Interviewer: The target is a PemK/MazF family toxin from a type II toxin-antitoxin system of Cyanophyceae: MSDFPQQGTIYLAKALKQAGDTKKRPVLIVSVDIRNRYASTVLVVPFSSDIVASAGNPCRILVPAGTGGLEKDSVTMGDLITTVQKSYLERGPYGSIDSQLLQQVLQGVQIAMGIYE

The starting binder is an antibody Fv: VH: DVQLQESGPSLVKPSQTLSLTCSVTGDSVTSYSFSWIRKFPGNRLEYMGYVSDSGITRYNPSLKSRISITRDTSKNQYYLDLNSVTTEDTATYYCANLFKGYWGQGTLVTVSA VL: DIVLTQSPATLSVTPGNSVSLSCRASQSVGYKLHWYQQKSHESPRLLIKAADELASGIPSRFSGSGSGTDFTLSINSVETEDFGMYFCQQLVNAPFTFGGGTKLEIK

Folding the sequences together gives this model.
């Protein structure tokens, strides 16, 4: 087990928002490993299992069930990139994705910021 | 309670297509991913593939050219087709929800001339 | 494909004694590993999910431990009903492969 969350790995994160969100959510670590090793926070892209709601959104990348430990077909939501305290990440890694899929997710983040290329 | 039941022929001739049905009761076939697994003589288990909750299929690469998994949500069933069988495909076939650990009782299929 | 190697292949034990079964993965599966028991002419029975979570209805003499690549199923005070085959399975990446099994038999 690595001693810090590595880029391209998936963790379950505790509910990060206001009271009432009791569901754990898979998140993809997208920050670079120098930051992941030394900072108290990481940048993450959350997953959603509502793949129909994401149809046609270029910021969102399909990750099928049975990839990276995911049990349901899910999308990465690059347009919802956020910062998470490392202490909110539950035991892990839950799984990982390969470099090709990671690059697609990062392109989705770039699109959400208006970077096309 | 979720229950899984395999059905289909117990004997298939070489070169034919093995076709099996899994009937799901107690929950919807769209609620989970459902798999086909087989157990060979000698107690070796092989994962064959699945159909996901949204209908996406993924197959073991060792079977990719011969396997098809489909579902019929109106009948709450999913299916296995294995083409061009040989005697090496003789096994007990199970339908399963692997993430929850639910298994059917299994059905022995013998491939013999 | 992730290869799971189970050892020993056969384990002979006198009822009342405790045993440990090993499952090693060719690459990390995190904690996404299940343990199954299968007796003759029965379907596999889930014992342990996610490396260490006891499945519903399974006696507390069964326990699992490990993460990453090295996993152990422990049976404290083996009972006669425990004899049979034991399989591990990884559920991190398709294809969801199984180990070759350990046969637990009476000494």
């Amino acid at each position: 087990m690595s001693d810090f969350p590595q880029q391209g790995t998936i963790y379950l994160a505790k509910a990060l928002k206001q009271a009432g969100d009791t569901k754990k959510r898979p998140v993809l670590i997208v920050s670079v490993d120098i930051r992941n090793r030394y900072a108290s926070t990481v940048l993450v892209v959350p997953f959603s299992s509502d793949i129909v709601a994401s149809a046609g959104n270029p910021c969102r990348i399909l990750v099928p069930a049975g990839t990276g430990g995911l049990e349901k077909d899910s999308v990465t939501m690059g347009d919802l990139i956020t910062t998470v305290q490392k202490s909110y990440l539950e035991r892990g890694p839950y799984g990982s994705i390969d470099s090709q899929l990671l690059q697609q997710v990062l392109q989705g983040v770039q699109i959400a910021m208006g970077i096309y290329e | 309670d979720v229950q899984l039941q395999e059905s289909g022929p117990s004997l298939v001739k070489p070169s034919q297509t093995l076709s099996l049905t899994c009937s799901v009761t107690g929950d919807s076939v769209t609620s989970y991913s459902f798999s086909w697994i087989r157990k060979f003589p000698g107690n070796r288990l092989e994962y064959m593939g699945y159909v996901s909750d949204s209908g996406i299929t993924r197959y073991n690469p060792s079977l990719k050219s011969r396997i098809s998994i489909t579902r019929d949500t109106s009948k709450n069933q999913y299916y296995l087709d294995l083409n061009s069988v040989t005697t090496e495909d003789t096994a007990t076939y199970y339908c399963a929800n692997l993430f929850k650990g639910y298994w059917g009782q299994g059905t022995l299929v013998t491939v013999s001339a | 494909d992730i290869v799971l190697t189970q050892s020993p292949a056969t384990l002979s034990v006198t009822p009342g004694n405790s045993v440990s079964l090993s499952c090693r993965a060719s690459q990390s599966v995190g904690y996404k590993l299940h343990w199954y028991q299968q007796k003759s002419h029965e379907s596999p029975r889930l014992l342990i999910k996610a490396a260490d979570e006891l499945a519903s209805g399974i006696p507390s003499r069964f326990s699992g431990s490990g993460s990453g690549t090295d996993f152990t199923l422990s049976i404290n005070s083996v009972e006669t009903e425990d004899f049979g085959m034991y399989f591990c399975q990884q559920l991190v990446n398709a294809p969801f492969t199984f180990g070759g099994g350990t046969k637990l038999e009476i000494k």

Where do they meet?

Designer: Every structure and binding outcome here is a computed prediction, not a measurement. Numbering runs sequentially along each chain, and binder residues carry a VH or VL label.

The site is mostly loops. VH meets the target's Ala65 to Thr67, Glu71 and Asp73. VL lies against the glycines of that same loop, pairs a lysine with Glu71, and covers a second stretch from Arg91 to Tyr94.

Interviewer: Does VL N93Q reduce the binder's hold on the target?

Designer: Yes, the predicted hold is reduced. In CDR-L3, VL Asn93 hydrogen-bonds to the backbone of target Gly68, whereas glutamine only grazes Gly66. VH Arg58 also loses its bond to the target's Ala65 backbone. The extra methylene probably carries the amide past its partner, so asparagine stays.

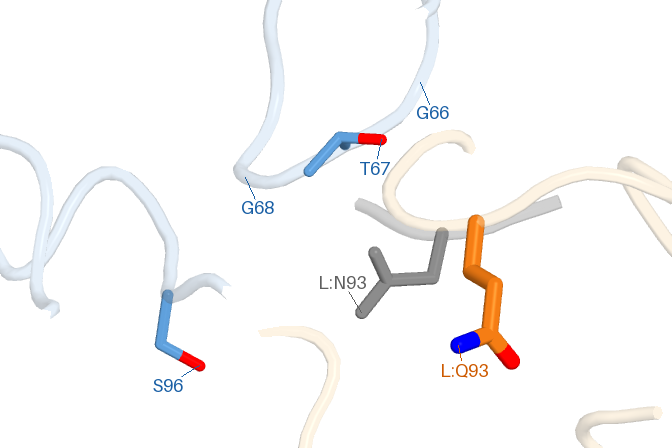
VL N93Q near target Gly66 and Gly68, with the old side chain gray, the new one orange and target residues blue. Here and below, any dashes link polar atoms that lie close in one sampled model; the text goes by what most predictions agree on, which may be fewer bonds.

Interviewer: Is the VH S52Y design expected to keep, gain or lose binding?

Designer: It is likely to lose a great deal. VH Ser52, in CDR-H2, hydrogen-bonds to target Asp73. With tyrosine, the complex cannot be placed reliably, so there are no new contacts to interpret. The ring may simply be too large for this spot.

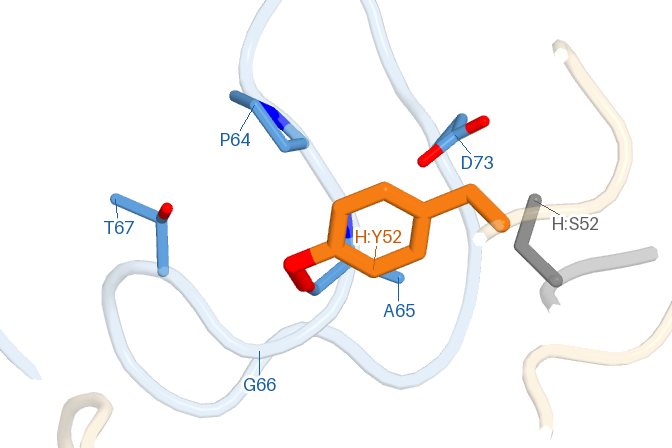
VH S52Y with target Pro64 to Thr67 and Asp73.

Interviewer: Could VH F99L give a tighter hold?

Designer: No, a looser one is predicted. Either side chain at this CDR-H3 position rests against target Glu71. With leucine, VH Ile56 gains contact with target Leu62, but VL Ala50 and VL Glu53 lose their bonds to target Arg91, and VH Arg58 loses its bond to Gly66. The broad ring may help seat both chains.

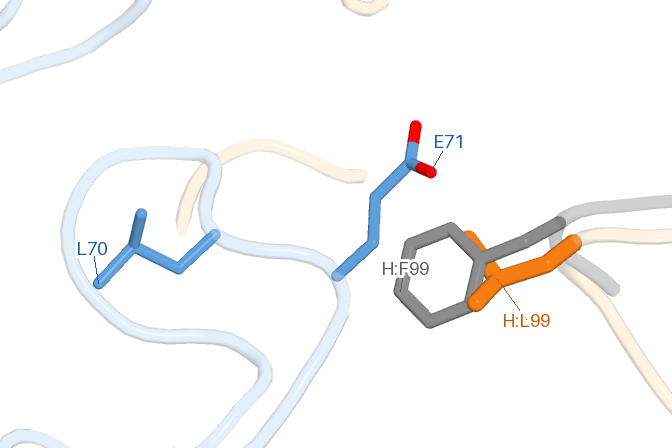
VH F99L beside target Leu70 and Glu71.

Interviewer: Does VL A50E weaken the hold?

Designer: No, the modelled hold is about the same. This CDR-L2 residue bonds to target Arg91 through its own backbone, as glutamate still does. The new charge sits near target Glu71, and the salt bridge from VL Glu53 to Arg91 disappears, apparently at little cost. Mutations that merely tie are not carried forward.

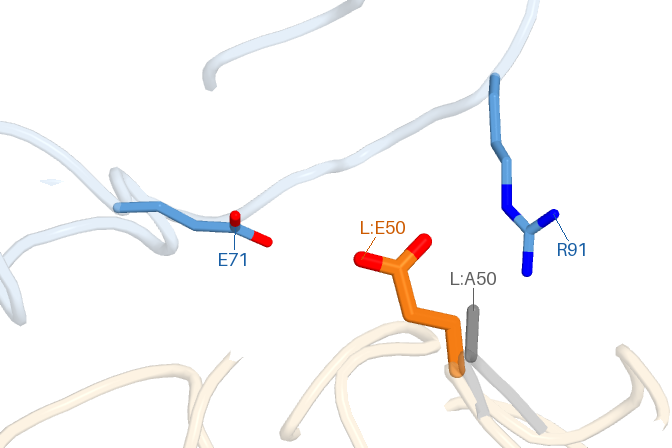
VL A50E with target Glu71 and Arg91.

Interviewer: Should VH D53Q keep, gain or lose binding?

Designer: It is likely to gain. VH Asp53, in CDR-H2, puts a negative charge beside the target's negative Asp73. Neutral glutamine lies against target Lys72 and Asp73 and hydrogen-bonds to the latter's backbone. Trading repulsion for a bond plausibly explains the gain, and this design becomes the parent sequence.

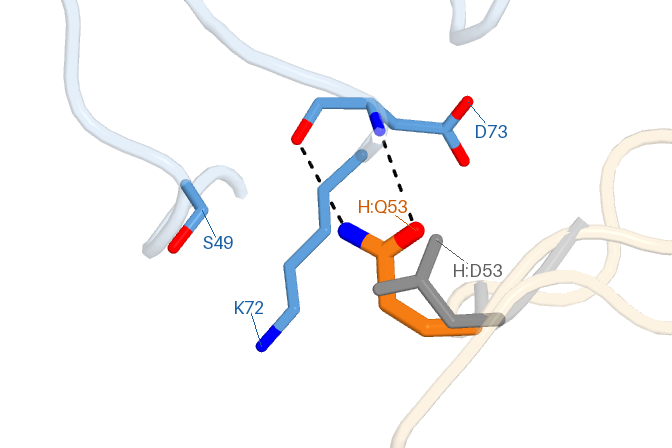
VH D53Q near target Ser49, Lys72 and Asp73.

Interviewer: Could VL G30F tighten the grip?

Designer: Yes, the computed grip is tighter. VL Gly30, in CDR-L1, only brushes target Pro93. Phenylalanine spreads across target Met1, Pro93, Gly95 and Ser96, and VL Tyr31 now reaches Met1 too, although VH Arg58 slips off target Pro64. The ring seems to cover surface that glycine leaves exposed. The mutation joins the parent sequence.

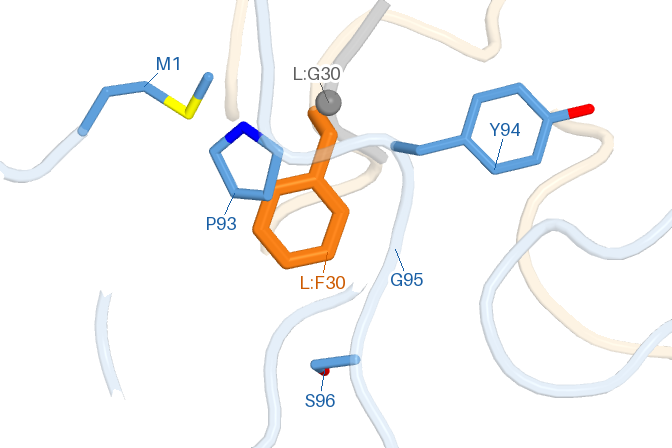
VL G30F with target Met1 and Pro93 to Ser96.

Interviewer: Does VL Y31G reduce the hold?

Designer: No, the predicted hold hardly changes. VL Tyr31 contacts target Met1, Arg91 and Gly92, while glycine makes no lasting contact. VL Phe30 also loses Met1, and VL Lys32 loses its bonds to target Gly69 and Glu71. The only addition is VH Ile56 against target Leu62, so the contacts do not explain the tie.

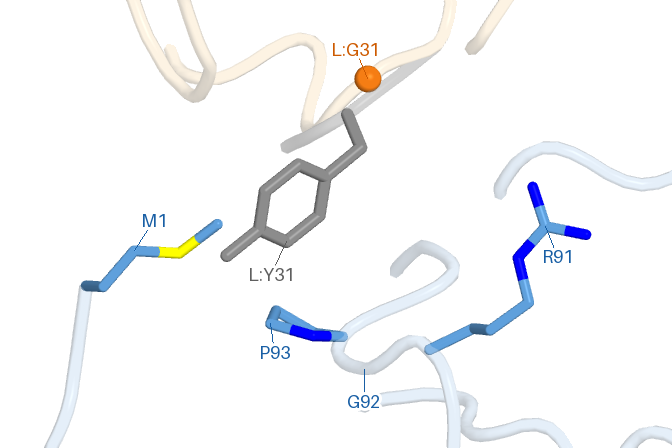
VL Y31G with target Met1, Arg91 and Gly92.

Interviewer: Is VH Q53F expected to keep, gain or lose binding?

Designer: It is likely to lose binding. Phenylalanine gives up glutamine's contacts with target Lys72 and Asp73 and finds no stable replacement. VH Arg58 loses its bond to target Gly66, though VH Ile56 picks up Pro64. Both side chains are neutral, which suggests that glutamine offers more than removal of a charge.

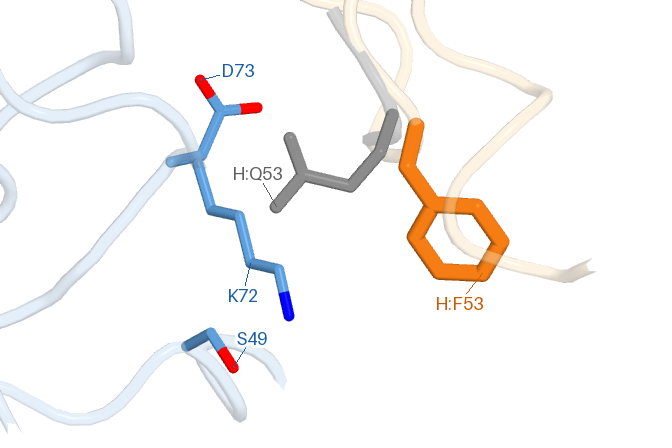
VH Q53F near target Ser49, Lys72 and Asp73.

Interviewer: Could VL S28G make the hold firmer?

Designer: No, it is modelled as looser. VL Ser28, in CDR-L1, just skims target Met1. Glycine loses that touch, and VL Tyr31 loses Met1 as well. These are small changes, and added flexibility in the loop may contribute.

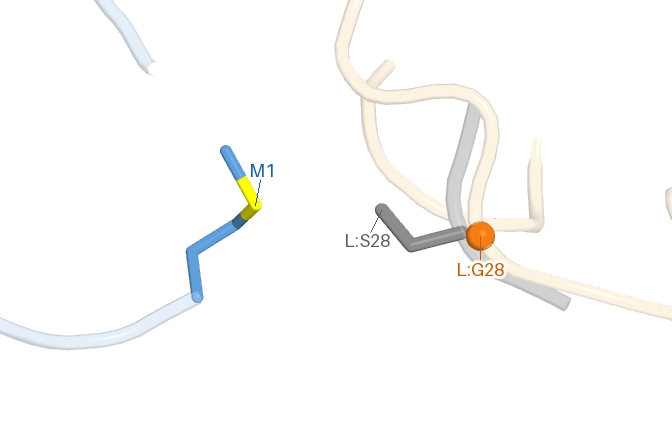
VL S28G beside target Met1.

Interviewer: Does VH S33V loosen the hold?

Designer: No, the predicted hold becomes firmer. Serine at this CDR-H1 position lightly touches target Ala65 and Glu71, and valine adds only a faint touch on Lys72. The contacts explain little, though valine might fill space better or steady the loop. It enters the parent sequence.

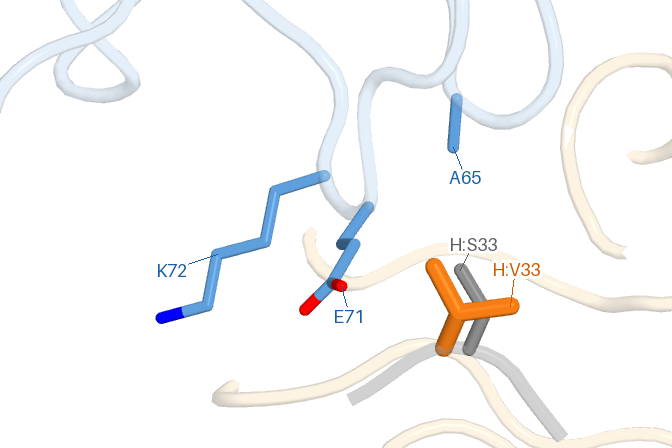
VH S33V with target Ala65, Glu71 and Lys72.

Interviewer: Would VH Y32F keep, gain or lose binding?

Designer: It is likely to keep it. Both rings lean on target Lys72 from CDR-H1, so the hydroxyl appears dispensable. The parent sequence retains tyrosine.

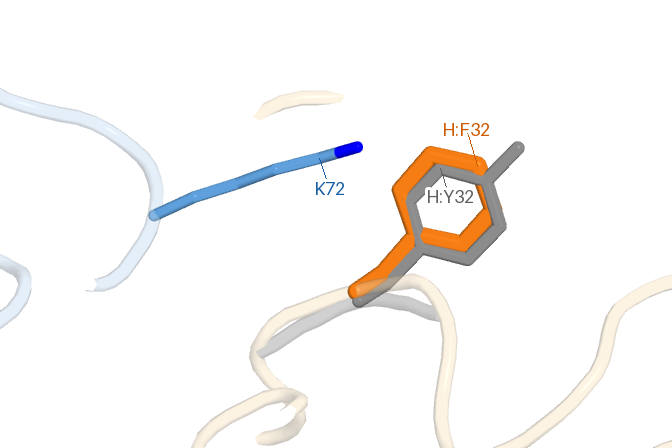
VH Y32F beside target Lys72.

Interviewer: Could VH Y50M give a tighter hold?

Designer: No, the computed hold stays similar. In CDR-H2, VH Tyr50 sits against target Ala65 and hydrogen-bonds to its backbone. Methionine preserves only the packing, which may be enough. Elsewhere, VH Arg58 gains contact with target Pro64, and VH Tyr32 loses Lys72.

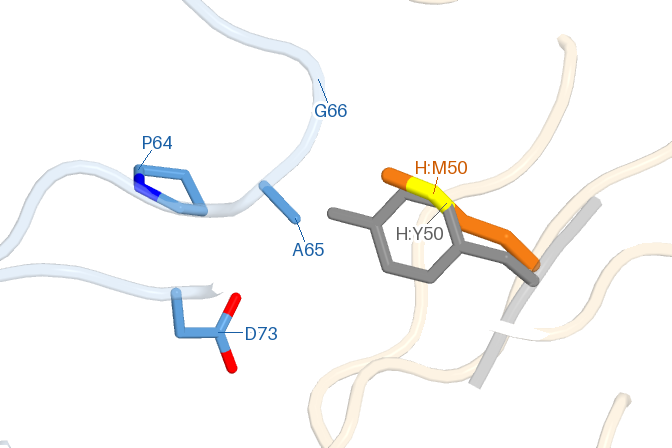
VH Y50M near target Pro64, Ala65 and Gly66.

Interviewer: Does VL F30Y weaken the grip?

Designer: No, the expected grip is essentially unaffected. Tyrosine covers the same target patch and adds a hydrogen bond to Ser96. The ring probably supplies the benefit over glycine, while the new bond may only replace one to water. Phenylalanine stays.

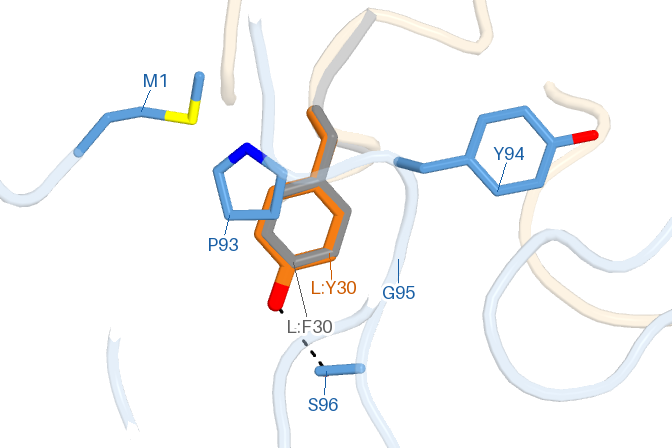
VL F30Y with target Met1 and Pro93 to Ser96.

Interviewer: Is VL V92A expected to keep, gain or lose binding?

Designer: It is likely to keep it. This CDR-L3 position bonds to target Gly69 backbone to backbone, which alanine also manages. VL Ala94 gains packing against target Gly66, perhaps offsetting lost bonds from VH Arg58 to Gly66 and VL Asn93 to Gly68.

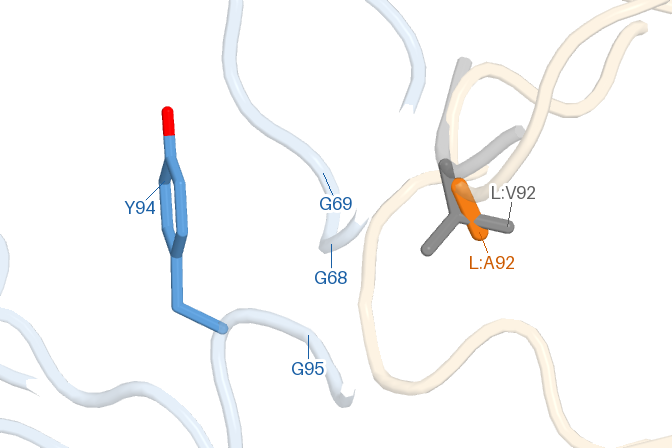
VL V92A near target Gly68, Gly69 and Tyr94.

Interviewer: With VH Val33 in place, could VH Q53F tighten the hold?

Designer: No, the prediction is again a looser hold. The ring fails to replace glutamine's contacts with target Lys72 and Asp73. Hydrogen bonds from VH Ser31 to target Lys72 and VH Arg58 to Gly66 also vanish, as does the contact of VH Ser54 with target Ile51. The preference for glutamine holds in both backgrounds.

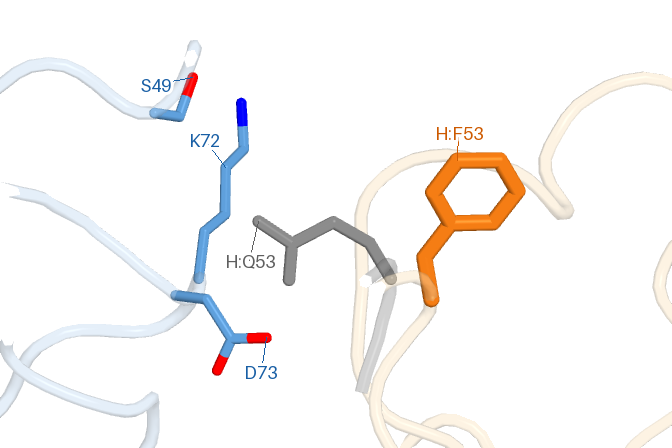
VH Q53F with target Ser49, Lys72 and Asp73.

Interviewer: Which design comes out best overall?

Designer: The one carrying VH D53Q, VH S33V and VL G30F. It is predicted to bind far better than the start, with a confidently modelled interface: VH: DVQLQESGPSLVKPSQTLSLTCSVTGDSVTSYVFSWIRKFPGNRLEYMGYVSQSGITRYNPSLKSRISITRDTSKNQYYLDLNSVTTEDTATYYCANLFKGYWGQGTLVTVSA VL: DIVLTQSPATLSVTPGNSVSLSCRASQSVFYKLHWYQQKSHESPRLLIKAADELASGIPSRFSGSGSGTDFTLSINSVETEDFGMYFCQQLVNAPFTFGGGTKLEIK

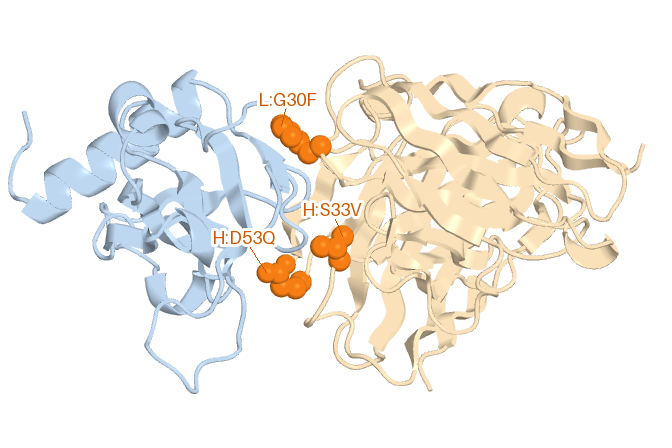
The whole complex, with the target pale blue, the binder pale orange and the side chains of VH D53Q, VH S33V and VL G30F as orange spheres.

Interviewer: What does this target want from a binder?

Designer: The predictions favor neutral hydrogen-bonding partners around target Asp73: VH Ser52, VH Gln53 and VH Ser54. They favor an aromatic ring at VL position 30 over the target's Pro93 patch, phenylalanine over leucine at VH 99, and valine over serine at VH 33.

The backbone of the target's glycine-rich loop takes hydrogen bonds from VH Arg58, VL Lys32 and VL residues 92 to 94. VL Lys32 and VL Asp52 pair with target Glu71 and Arg91 respectively, though no mutation tests those two binder residues directly.

The predictions argue against a bulky ring at VH 52, aspartate or phenylalanine at VH 53, a longer amide at VL 93 and glycine at VL 28. They tolerate the changes at VH 32 and 50 and VL 31, 50 and 92, so a visible contact does not always mean that a side chain is needed.